The target is a DUF3168 domain-containing protein from Methylobacteriaceae.

Target sequence: MIYAGIAALLRADQQLSAVVGDRVYFLDAEQLGDYPDIIQYPSSGAPAETIEGAAPPWTRRISIECRGTTYAEAHRVGEHVLRILNNRVGLADDENIQACRVVSDVPLADDTSSIKRRVLDFRITHSPA

Starting minibinder: SSMKEIIQKIINALDRIIVFLQYQVGILKRGMKEDPEYNTPETQKKVKTLYKIIAFLFKIGRFLRSL

Backbone model:
Amino acid sequence: MIYAGIAALLRADQQLSAVVGDRVYFLDAEQLGDYPDIIQYPSSGAPAETIEGAAPPWTRRISIECRGTTYAEAHRVGEHVLRILNNRVGLADDENIQACRVVSDVPLADDTSSIKRRVLDFRITHSPA
Amino acid sequence: SSMKEIIQKIINALDRIIVFLQYQVGILKRGMKEDPEYNTPETQKKVKTLYKIIAFLFKIGRFLRSL
């Protein structure tokens, strides 16, 4: 499963883990942790699109939301995510990443929230390992 | 060592289970938001139970990564 593969890559990095610990989540982290953290989810919305309907390799757009209590913290988490994932190829748990490229990198403006977010969208081509 | 490799395989399998459970929570919460008649005490309890299970699995994963 590509989301578990991504989580494995992110948690394996010592520099990122020093900042977010193991706080890498899928979809919703409501009860699980402190900031900073990372939430991953499908960019196109419906979770059903993350389940393969055609033969591999599959190409997906996945959002990696880097959250912090300050913009600097969210930015720093995002820099680690970019270093780990952009142009990544190879084994990620039970998945083989054939291509992974950032295609969008935006801060979400939210003047009313104490939580700051940087959303990185990756286009990922992958197949079963 | 092979012990580290075995622990890592267990951690990876645990992460697959966690992601599957988080996916199930997402389905339930979207259904509850989109259809008020689906937002019952029973479905609310299912979500809370799934969150407890996920939190426990994260604790196990955290312990395993400390080894």
């Amino acid at each position: 499963m590509i989301y578990a593969g991504i989580a494995a890559l992110l948690r394996a990095d010592q520099q990122l883990s020093a900042v977010v610990g193991d706080r890498v989540y899928f979809l919703d982290a409501e009860q699980l942790g402190d900031y900073p953290d990372i939430i991953q989810y499908p960019s196109s919305g419906a979770p059903a699109e993350t389940i393969e309907g055609a033969a591999p390799p599959w190409t997906r757009r996945i959002s990696i939301e880097c959250r912090g209590t300050t913009y600097a913290e969210a930015h720093r988490v995002g820099e680690h995510v970019l270093r780990i994932l952009n142009n990544r190829v190879g084994l990620a748990d039970d998945e083989n990443i054939q291509a992974c490229r950032v295609v969008s990198d935006v801060p979400l403006a939210d003047d009313t929230s104490s939580i700051k977010r940087r959303v990185l969208d990756f286009r990922i081509t992958h197949s079963p390992a | 060592s092979s012990m580290k490799e075995i622990i890592q395989k267990i951690i990876n399998a645990l992460d697959r289970i966690i992601v599957f459970l988080q996916y199930q929570v997402g389905i339930l919460k979207r259904g509850m938001k989109e259809d008020p008649e689906y937002n019952t005490p029973e479905t609310q309890k299912k979500v809370k139970t799934l969150y407890k299970i996920i939190a426990f699995l994260f604790k196990i994963g955290r312990f395993l990564r400390s080894l």

All structures and binding outcomes here are computed predictions, not measurements.

Binder R62, on helix 2, lies against target D22 and forms a salt bridge with it. Would you keep the R62E variant or drop it?

Prediction: Drop it; modelled binding suffers. The variant has no reliable placement on the target. Glutamate puts a negative charge opposite an aspartate, probably turning attraction into repulsion. The starting sequence remains the working design.

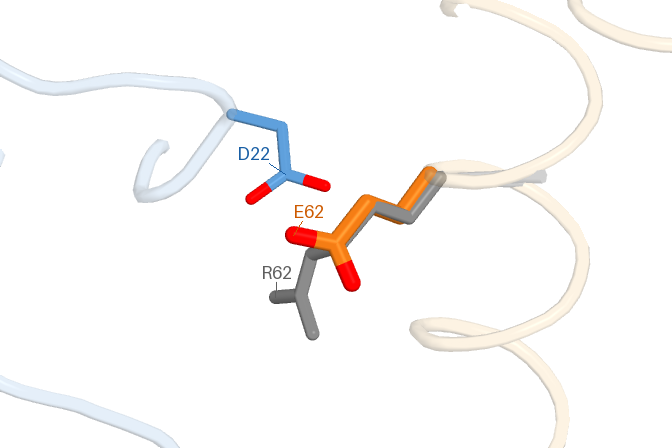
R62E overlaid on the earlier pose near target D22, with the old side chain in gray, the new one in orange and the target's residues in blue. In every panel, a dashed line is a polar contact in that particular model; some don't hold up in repeat predictions, and the text doesn't count them.

Binder K29, on helix 1, makes salt bridges with target D28 and E30. If the K29S variant were made, would it lose grip on the target?

Prediction: Yes, its grip is expected to loosen. No convincing bound arrangement emerges. Serine is short and uncharged, so it presumably cannot stand in for lysine beside this acidic loop.

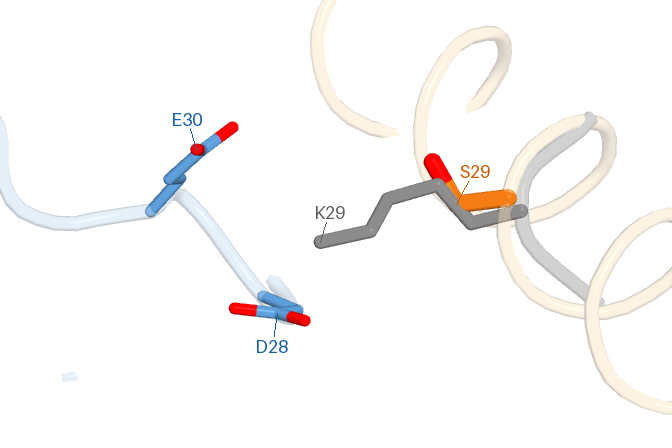
K29S with target D28 and E30.

Binder Y23, on helix 1, rests against target F26 and P47. Is binding gained or reduced with Y23Q?

Prediction: Gained, by a large computed margin, and Y23Q enters the working design. Glutamine still touches target F26 and now meets A48 instead of P47. A slimmer, more flexible side chain may fit better between strand and loop, though this small change in contacts hardly explains so large a gain.

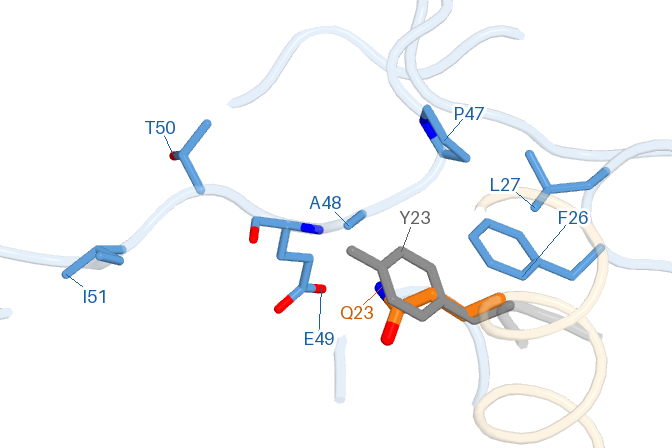
Y23Q with target F26, P47, A48 and their neighbors.

Binder R65, on helix 2, touches target D22 and forms a salt bridge with it, but also sits near the like charge of target R11. Does the R65A variant represent an improvement in binding?

Prediction: No, a large regression in modelled binding. The binder's position becomes uncertain. Losing the salt bridge apparently costs more than any relief from the neighboring positive charge repays.

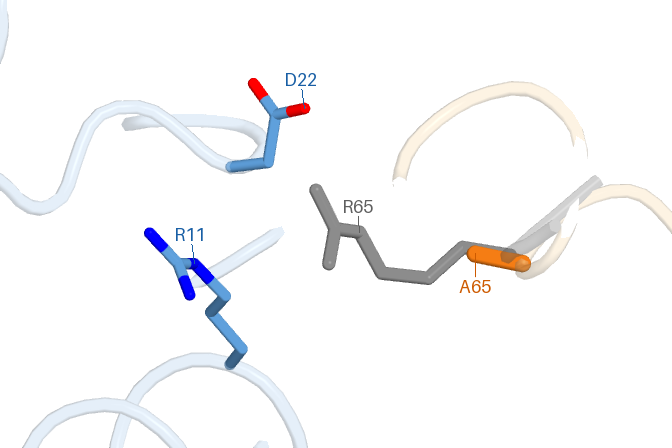
R65A overlaid on the earlier pose, with target R11 and D22.

On helix 1, binder Q22 leans on target F26 and hydrogen-bonds to its backbone, while binder Q23 touches target F26 and A48. Would you keep Q22D+Q23W or drop it?

Prediction: Drop it; predicted binding suffers badly. No dependable complex emerges. Aspartate may be too short for the backbone bond, and tryptophan may be too bulky, but the effects of the two edits cannot be separated.

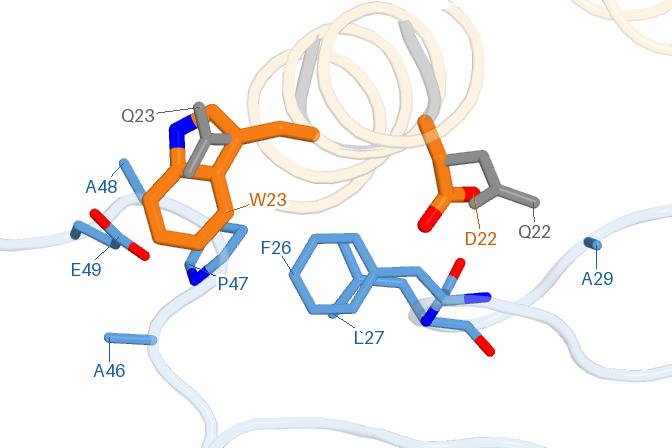
Q22D+Q23W overlaid on the earlier pose, with target residues including F26, P47 and A48.

In the working design, binder Q22 still contacts target F26 and bonds to its backbone. Would a Q22V variant lose grip on the target?

Prediction: Yes, its modelled grip loosens. Valine also touches target F26, but the hydrogen bond is gone and the binder sits differently. This suggests that glutamine's amide helps set the orientation in a way a nonpolar side chain cannot.

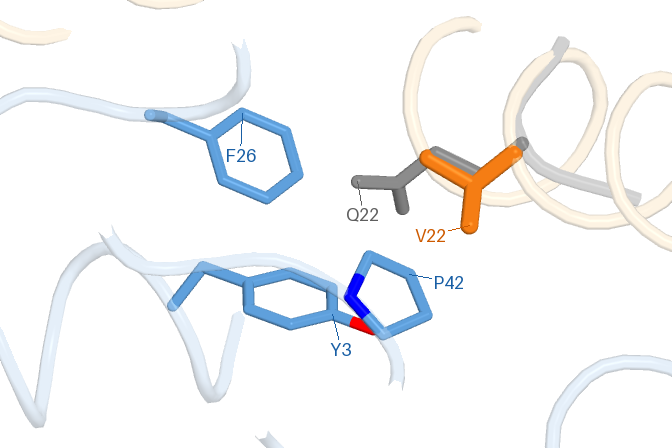
Q22V with target Y3, F26 and P42, the old binder overlaid on the new pose.

Binder I27, on helix 1, nestles against target P47 and A48, and binder R62 pairs with target D22. Is binding gained or reduced with I27Y+R62H?

Prediction: Computed binding is sharply reduced. The variant cannot be placed with confidence. Tyrosine could crowd the target loop, and the shorter, mostly neutral histidine is a poor salt-bridge partner; either edit or both may be responsible.

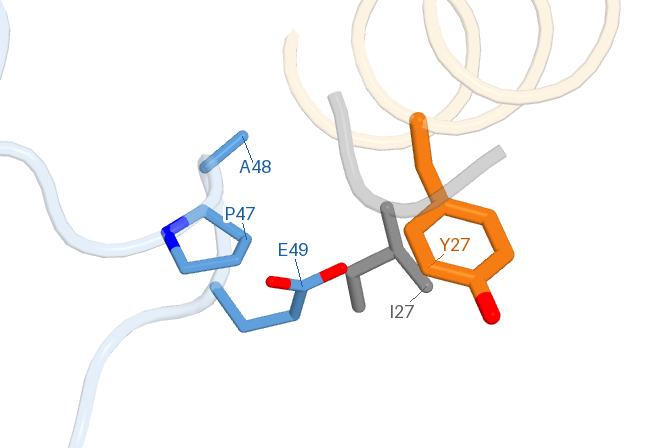
The I27Y edit with target P47, A48 and E49.

With Y23Q in place, binder K29 still bridges to target D28 and E30. Does K29S represent an improvement in binding on this background?

Prediction: No, a severe regression is expected. Again there is no trustworthy bound structure. A loss on both backgrounds supports the idea that lysine's positive charge helps hold the binder at the acidic loop.

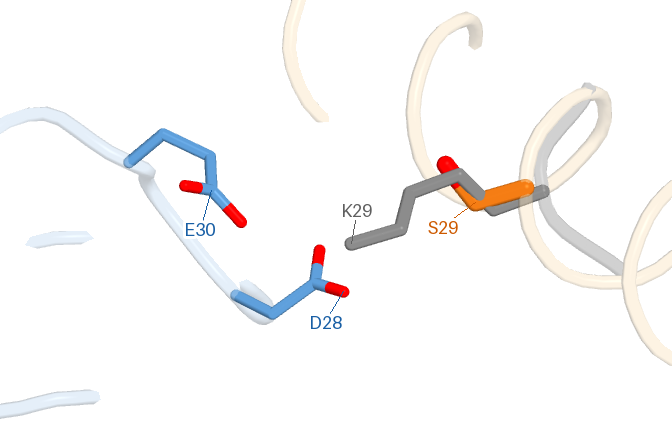
K29S overlaid on the earlier pose, with target D28 and E30.

Binder R62 reaches target D22 through a salt bridge. Would you keep the R62I variant or drop it?

Prediction: Drop it; modelled binding suffers greatly. How the variant would dock is unclear. Isoleucine removes the positive charge without adding a negative one, so the salt bridge itself seems to matter, beyond simply avoiding repulsion.

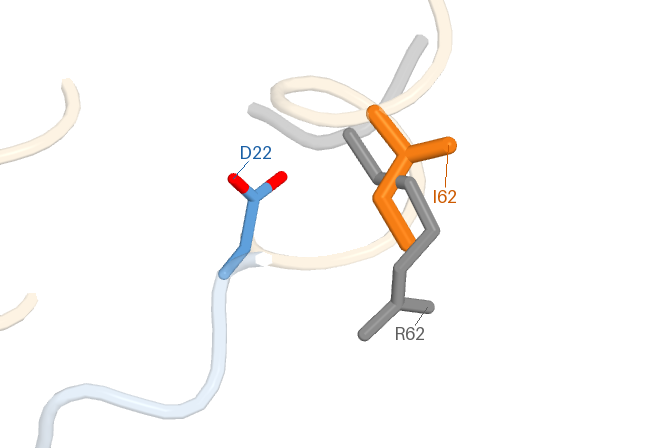
R62I with target D22.

Binder D15, on helix 1, forms a salt bridge with R11 on a target helix. If the D15N variant were made, would it lose grip?

Prediction: Yes, its predicted grip loosens a great deal. No well-defined binding mode remains. Asparagine is close to aspartate in size and shape, which points to the negative charge as the useful feature.

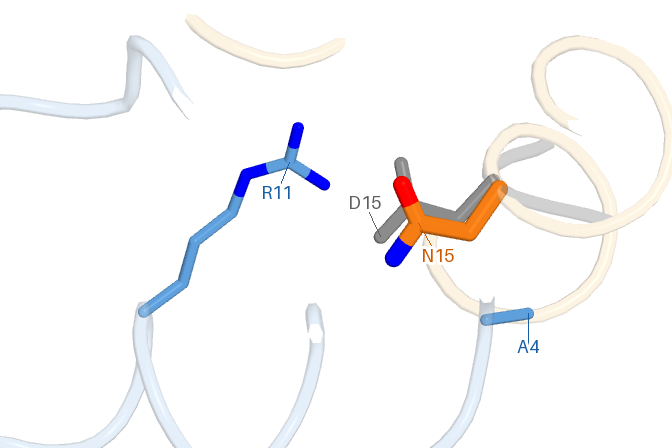
D15N overlaid on the earlier pose, with target A4 and R11.

Binder Y51, on helix 2, hydrogen-bonds to the backbone of target D28 and lies along target A29 and E30. Is binding gained or reduced with Y51K?

Prediction: A large gain is computed, and Y51K joins Y23Q in the working design. Lysine trades the tyrosine's contacts for a salt bridge with target D28, while elsewhere binder V19 loses contact with target A4. A positive charge probably complements this acidic loop better than an aromatic ring does.

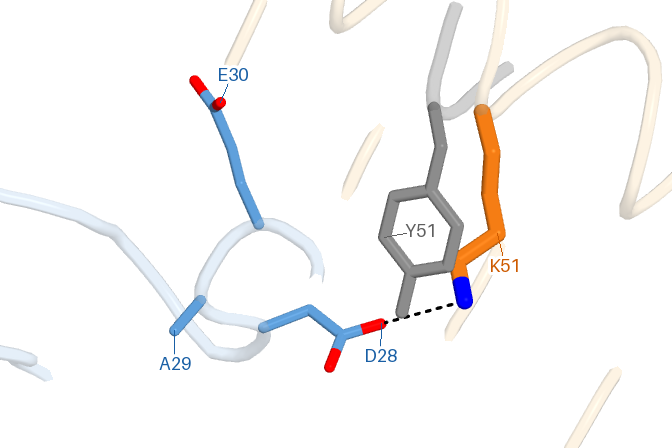
Y51K with target D28, A29 and E30.

Binder Q22 now touches target F26 and hydrogen-bonds to the backbone of target D28. Does the Q22M variant represent an improvement in binding?

Prediction: No, a major regression in predicted binding. The binder shifts to a different arrangement, with methionine against target Y3, L27 and P42. Methionine has similar reach but no amide, and its new nonpolar contacts apparently do not make up for the lost hydrogen bond.

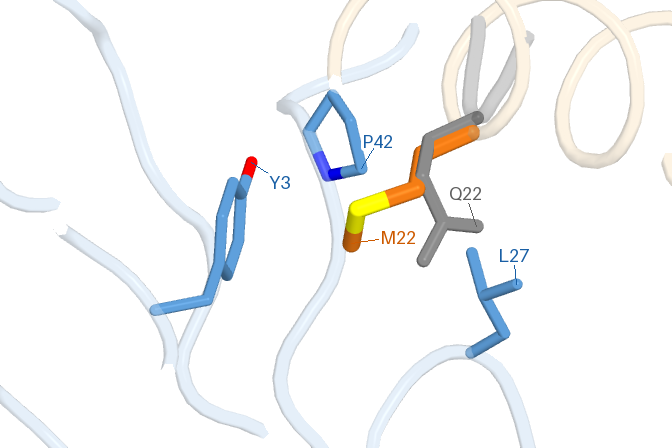
Q22M with target Y3, L27 and P42, the old binder overlaid on the new pose.

Binder Q22 remains against target F26, bonded to the backbone of target D28. Would you keep a Q22Y variant or drop it?

Prediction: Drop it; computed binding falls steeply. The variant finds no reliable seat. Tyrosine can form hydrogen bonds, but its large, rigid ring probably cannot put the hydroxyl where glutamine puts its amide.

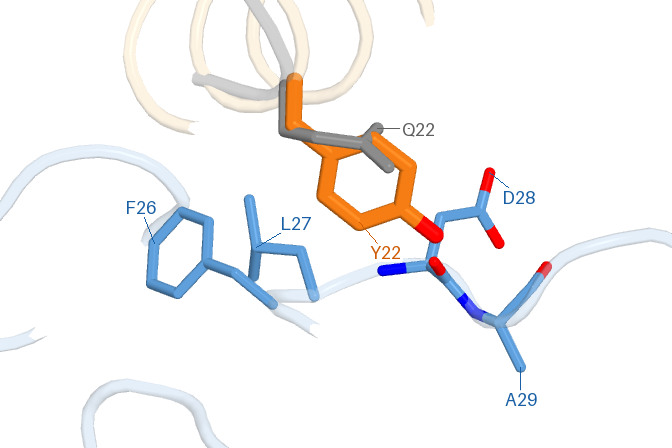
Q22Y overlaid on the earlier pose, with target F26, L27, D28 and A29.

Binder V19, on helix 1, tucks against target M1, Y3 and F26. If the V19Y variant were made, would it lose grip on the target?

Prediction: Yes, a far looser grip is expected. The complex is too uncertain to assign new contacts. Valine seems well sized for this hydrophobic patch, whereas tyrosine may push the helix away from it.

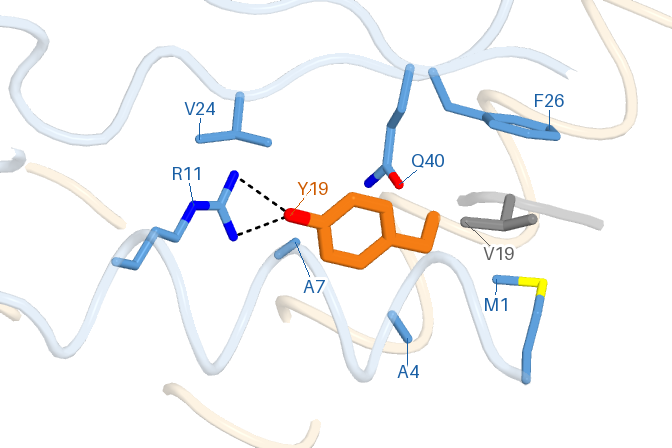
V19Y with target residues including M1, A4 and F26.

Binder G26, on helix 1, only grazes target P47. Binder R65 rests against target R11 and D22, forming a salt bridge with the latter. Is binding gained or reduced with G26D+R65E?

Prediction: Modelled binding is greatly reduced. No credible docking results. Glutamate might attract target R11 but would repel target D22, and aspartate adds bulk and charge where glycine had neither. The loss cannot be assigned to one edit.

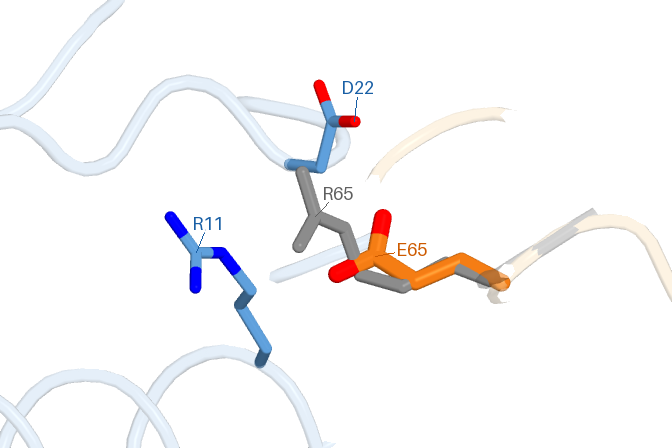
The R65E edit overlaid on the earlier pose, with target R11 and D22.

Binder R30, on helix 1, lies against target P47. Does the R30A variant represent an improvement in binding to the target?

Prediction: No; predicted binding is about the same, and the working design keeps R30. Alanine makes no consistent contact with the target, so the arginine's contact with P47 probably contributes little.

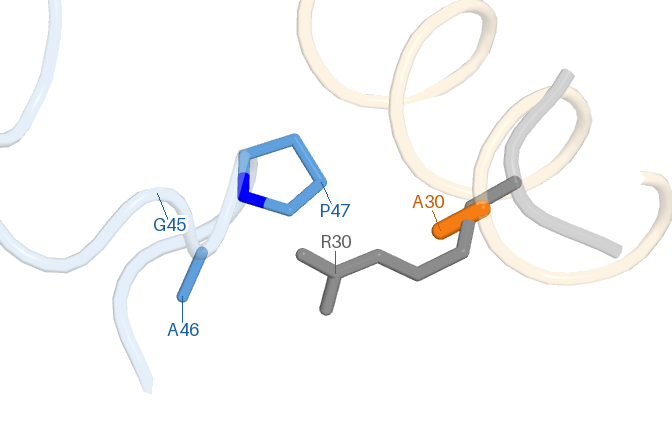
R30A with target G45, A46 and P47.

Binder F58, on helix 2, presses against Y25 on a target strand. Would you keep the F58Q variant or drop it?

Prediction: Drop it; binding is expected to suffer heavily. The binder no longer has a clear position. Polar glutamine likely cannot replace the broad, nonpolar face that phenylalanine offers the target's tyrosine.

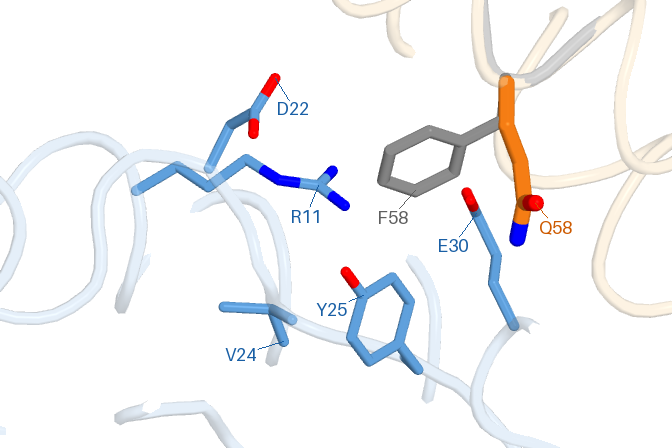
F58Q overlaid on the earlier pose, with target residues including V24, Y25 and E30.

Binder R65 touches both target R11, whose charge it shares, and target D22, its salt-bridge partner. Would an R65L variant lose grip on the target?

Prediction: Yes, its computed grip weakens dramatically. Its placement is unresolved. Leucine keeps more bulk than alanine yet also fares badly, suggesting that nonpolar contact cannot substitute for arginine's reach and charge.

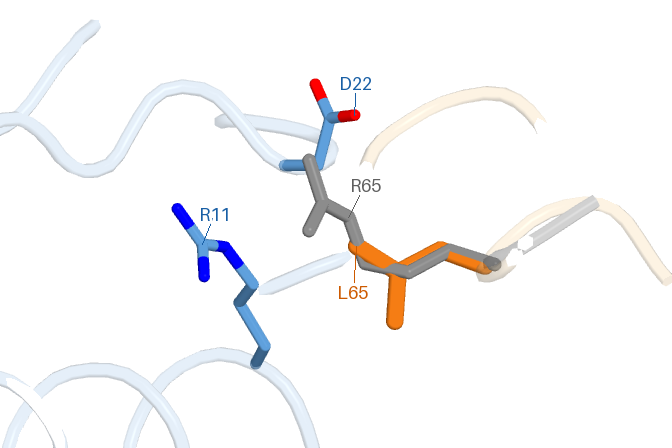
R65L overlaid on the earlier pose, with target R11 and D22.

Binder R30 contacts target P47, and binder F58 contacts target Y25. Is binding gained or reduced with R30L+F58W?

Prediction: Modelled binding is gained, and both edits enter the working design. Leucine just brushes target P47, while tryptophan keeps the contact with target Y25 and extends to E30. Elsewhere, binder I27 gains contact with target A48, and binder R62 loses its close packing with target D22 but retains the salt bridge. The larger ring is a plausible cause, since R30A changed little, but neither edit is tested alone.

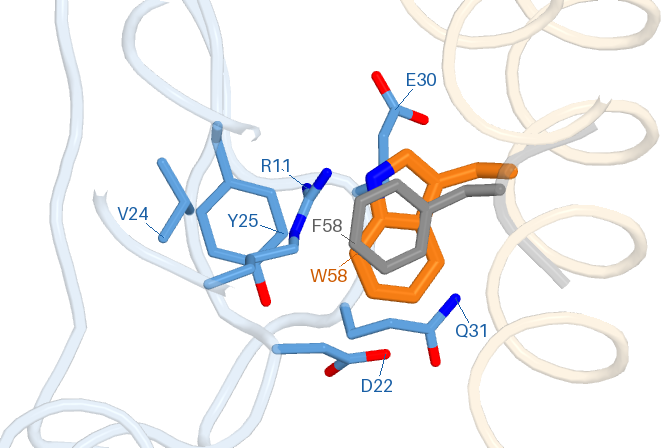
The F58W edit with target residues including Y25, E30 and Q31.

Which design comes out best overall?

The one carrying Y23Q+R30L+Y51K+F58W. It is predicted to bind far better than the starting design, and its interface is modelled with confidence.

Final sequence: SSMKEIIQKIINALDRIIVFLQQQVGILKLGMKEDPEYNTPETQKKVKTLKKIIAFLWKIGRFLRSL

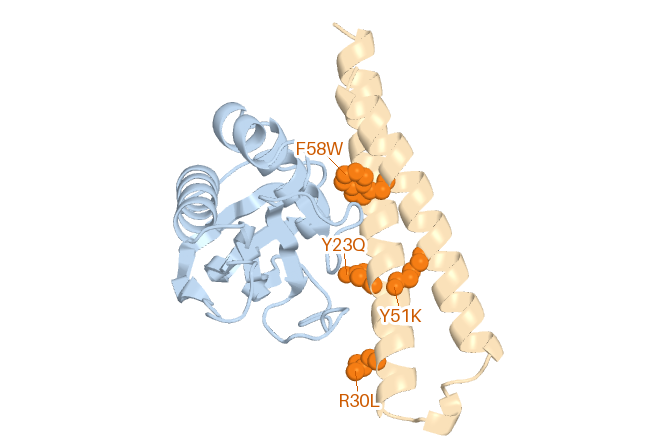
The whole final complex, with the target in pale blue, the binder in pale orange and the side chains changed by Y23Q+R30L+Y51K+F58W as orange spheres.

What does this target want from a binder?

Along binder helix 1, the predictions favor a small hydrophobic residue at position 19, against target M1, Y3 and F26, and glutamines at 22 and 23, also beside target F26. Binder Q22 hydrogen-bonds in every working design, although its target partner moves from F26 to D28 to E30, and valine, methionine and tyrosine all do worse there. On helix 2, the predictions favor an aromatic residue at 58 against target Y25, with tryptophan, introduced alongside R30L, in the best design.

They also favor matching charges: an acidic residue at binder position 15 for target R11, and arginines at 62 and 65 for target D22. Lysines at binder positions 29 and 51 are preferred near the target's acidic D28 and E30, although neither shows a steady contact in the final complex, so their role there is less certain. Binder N12 and R16 engage target D93, and binder I54 touches target E30, but no variant tests these positions. Binder position 30 appears tolerant of change.

The predictions argue against neutralizing or reversing the matched charges, giving up the amide at binder position 22 or the ring at 58, and placing bulky aromatic side chains at 19, 22 or 23.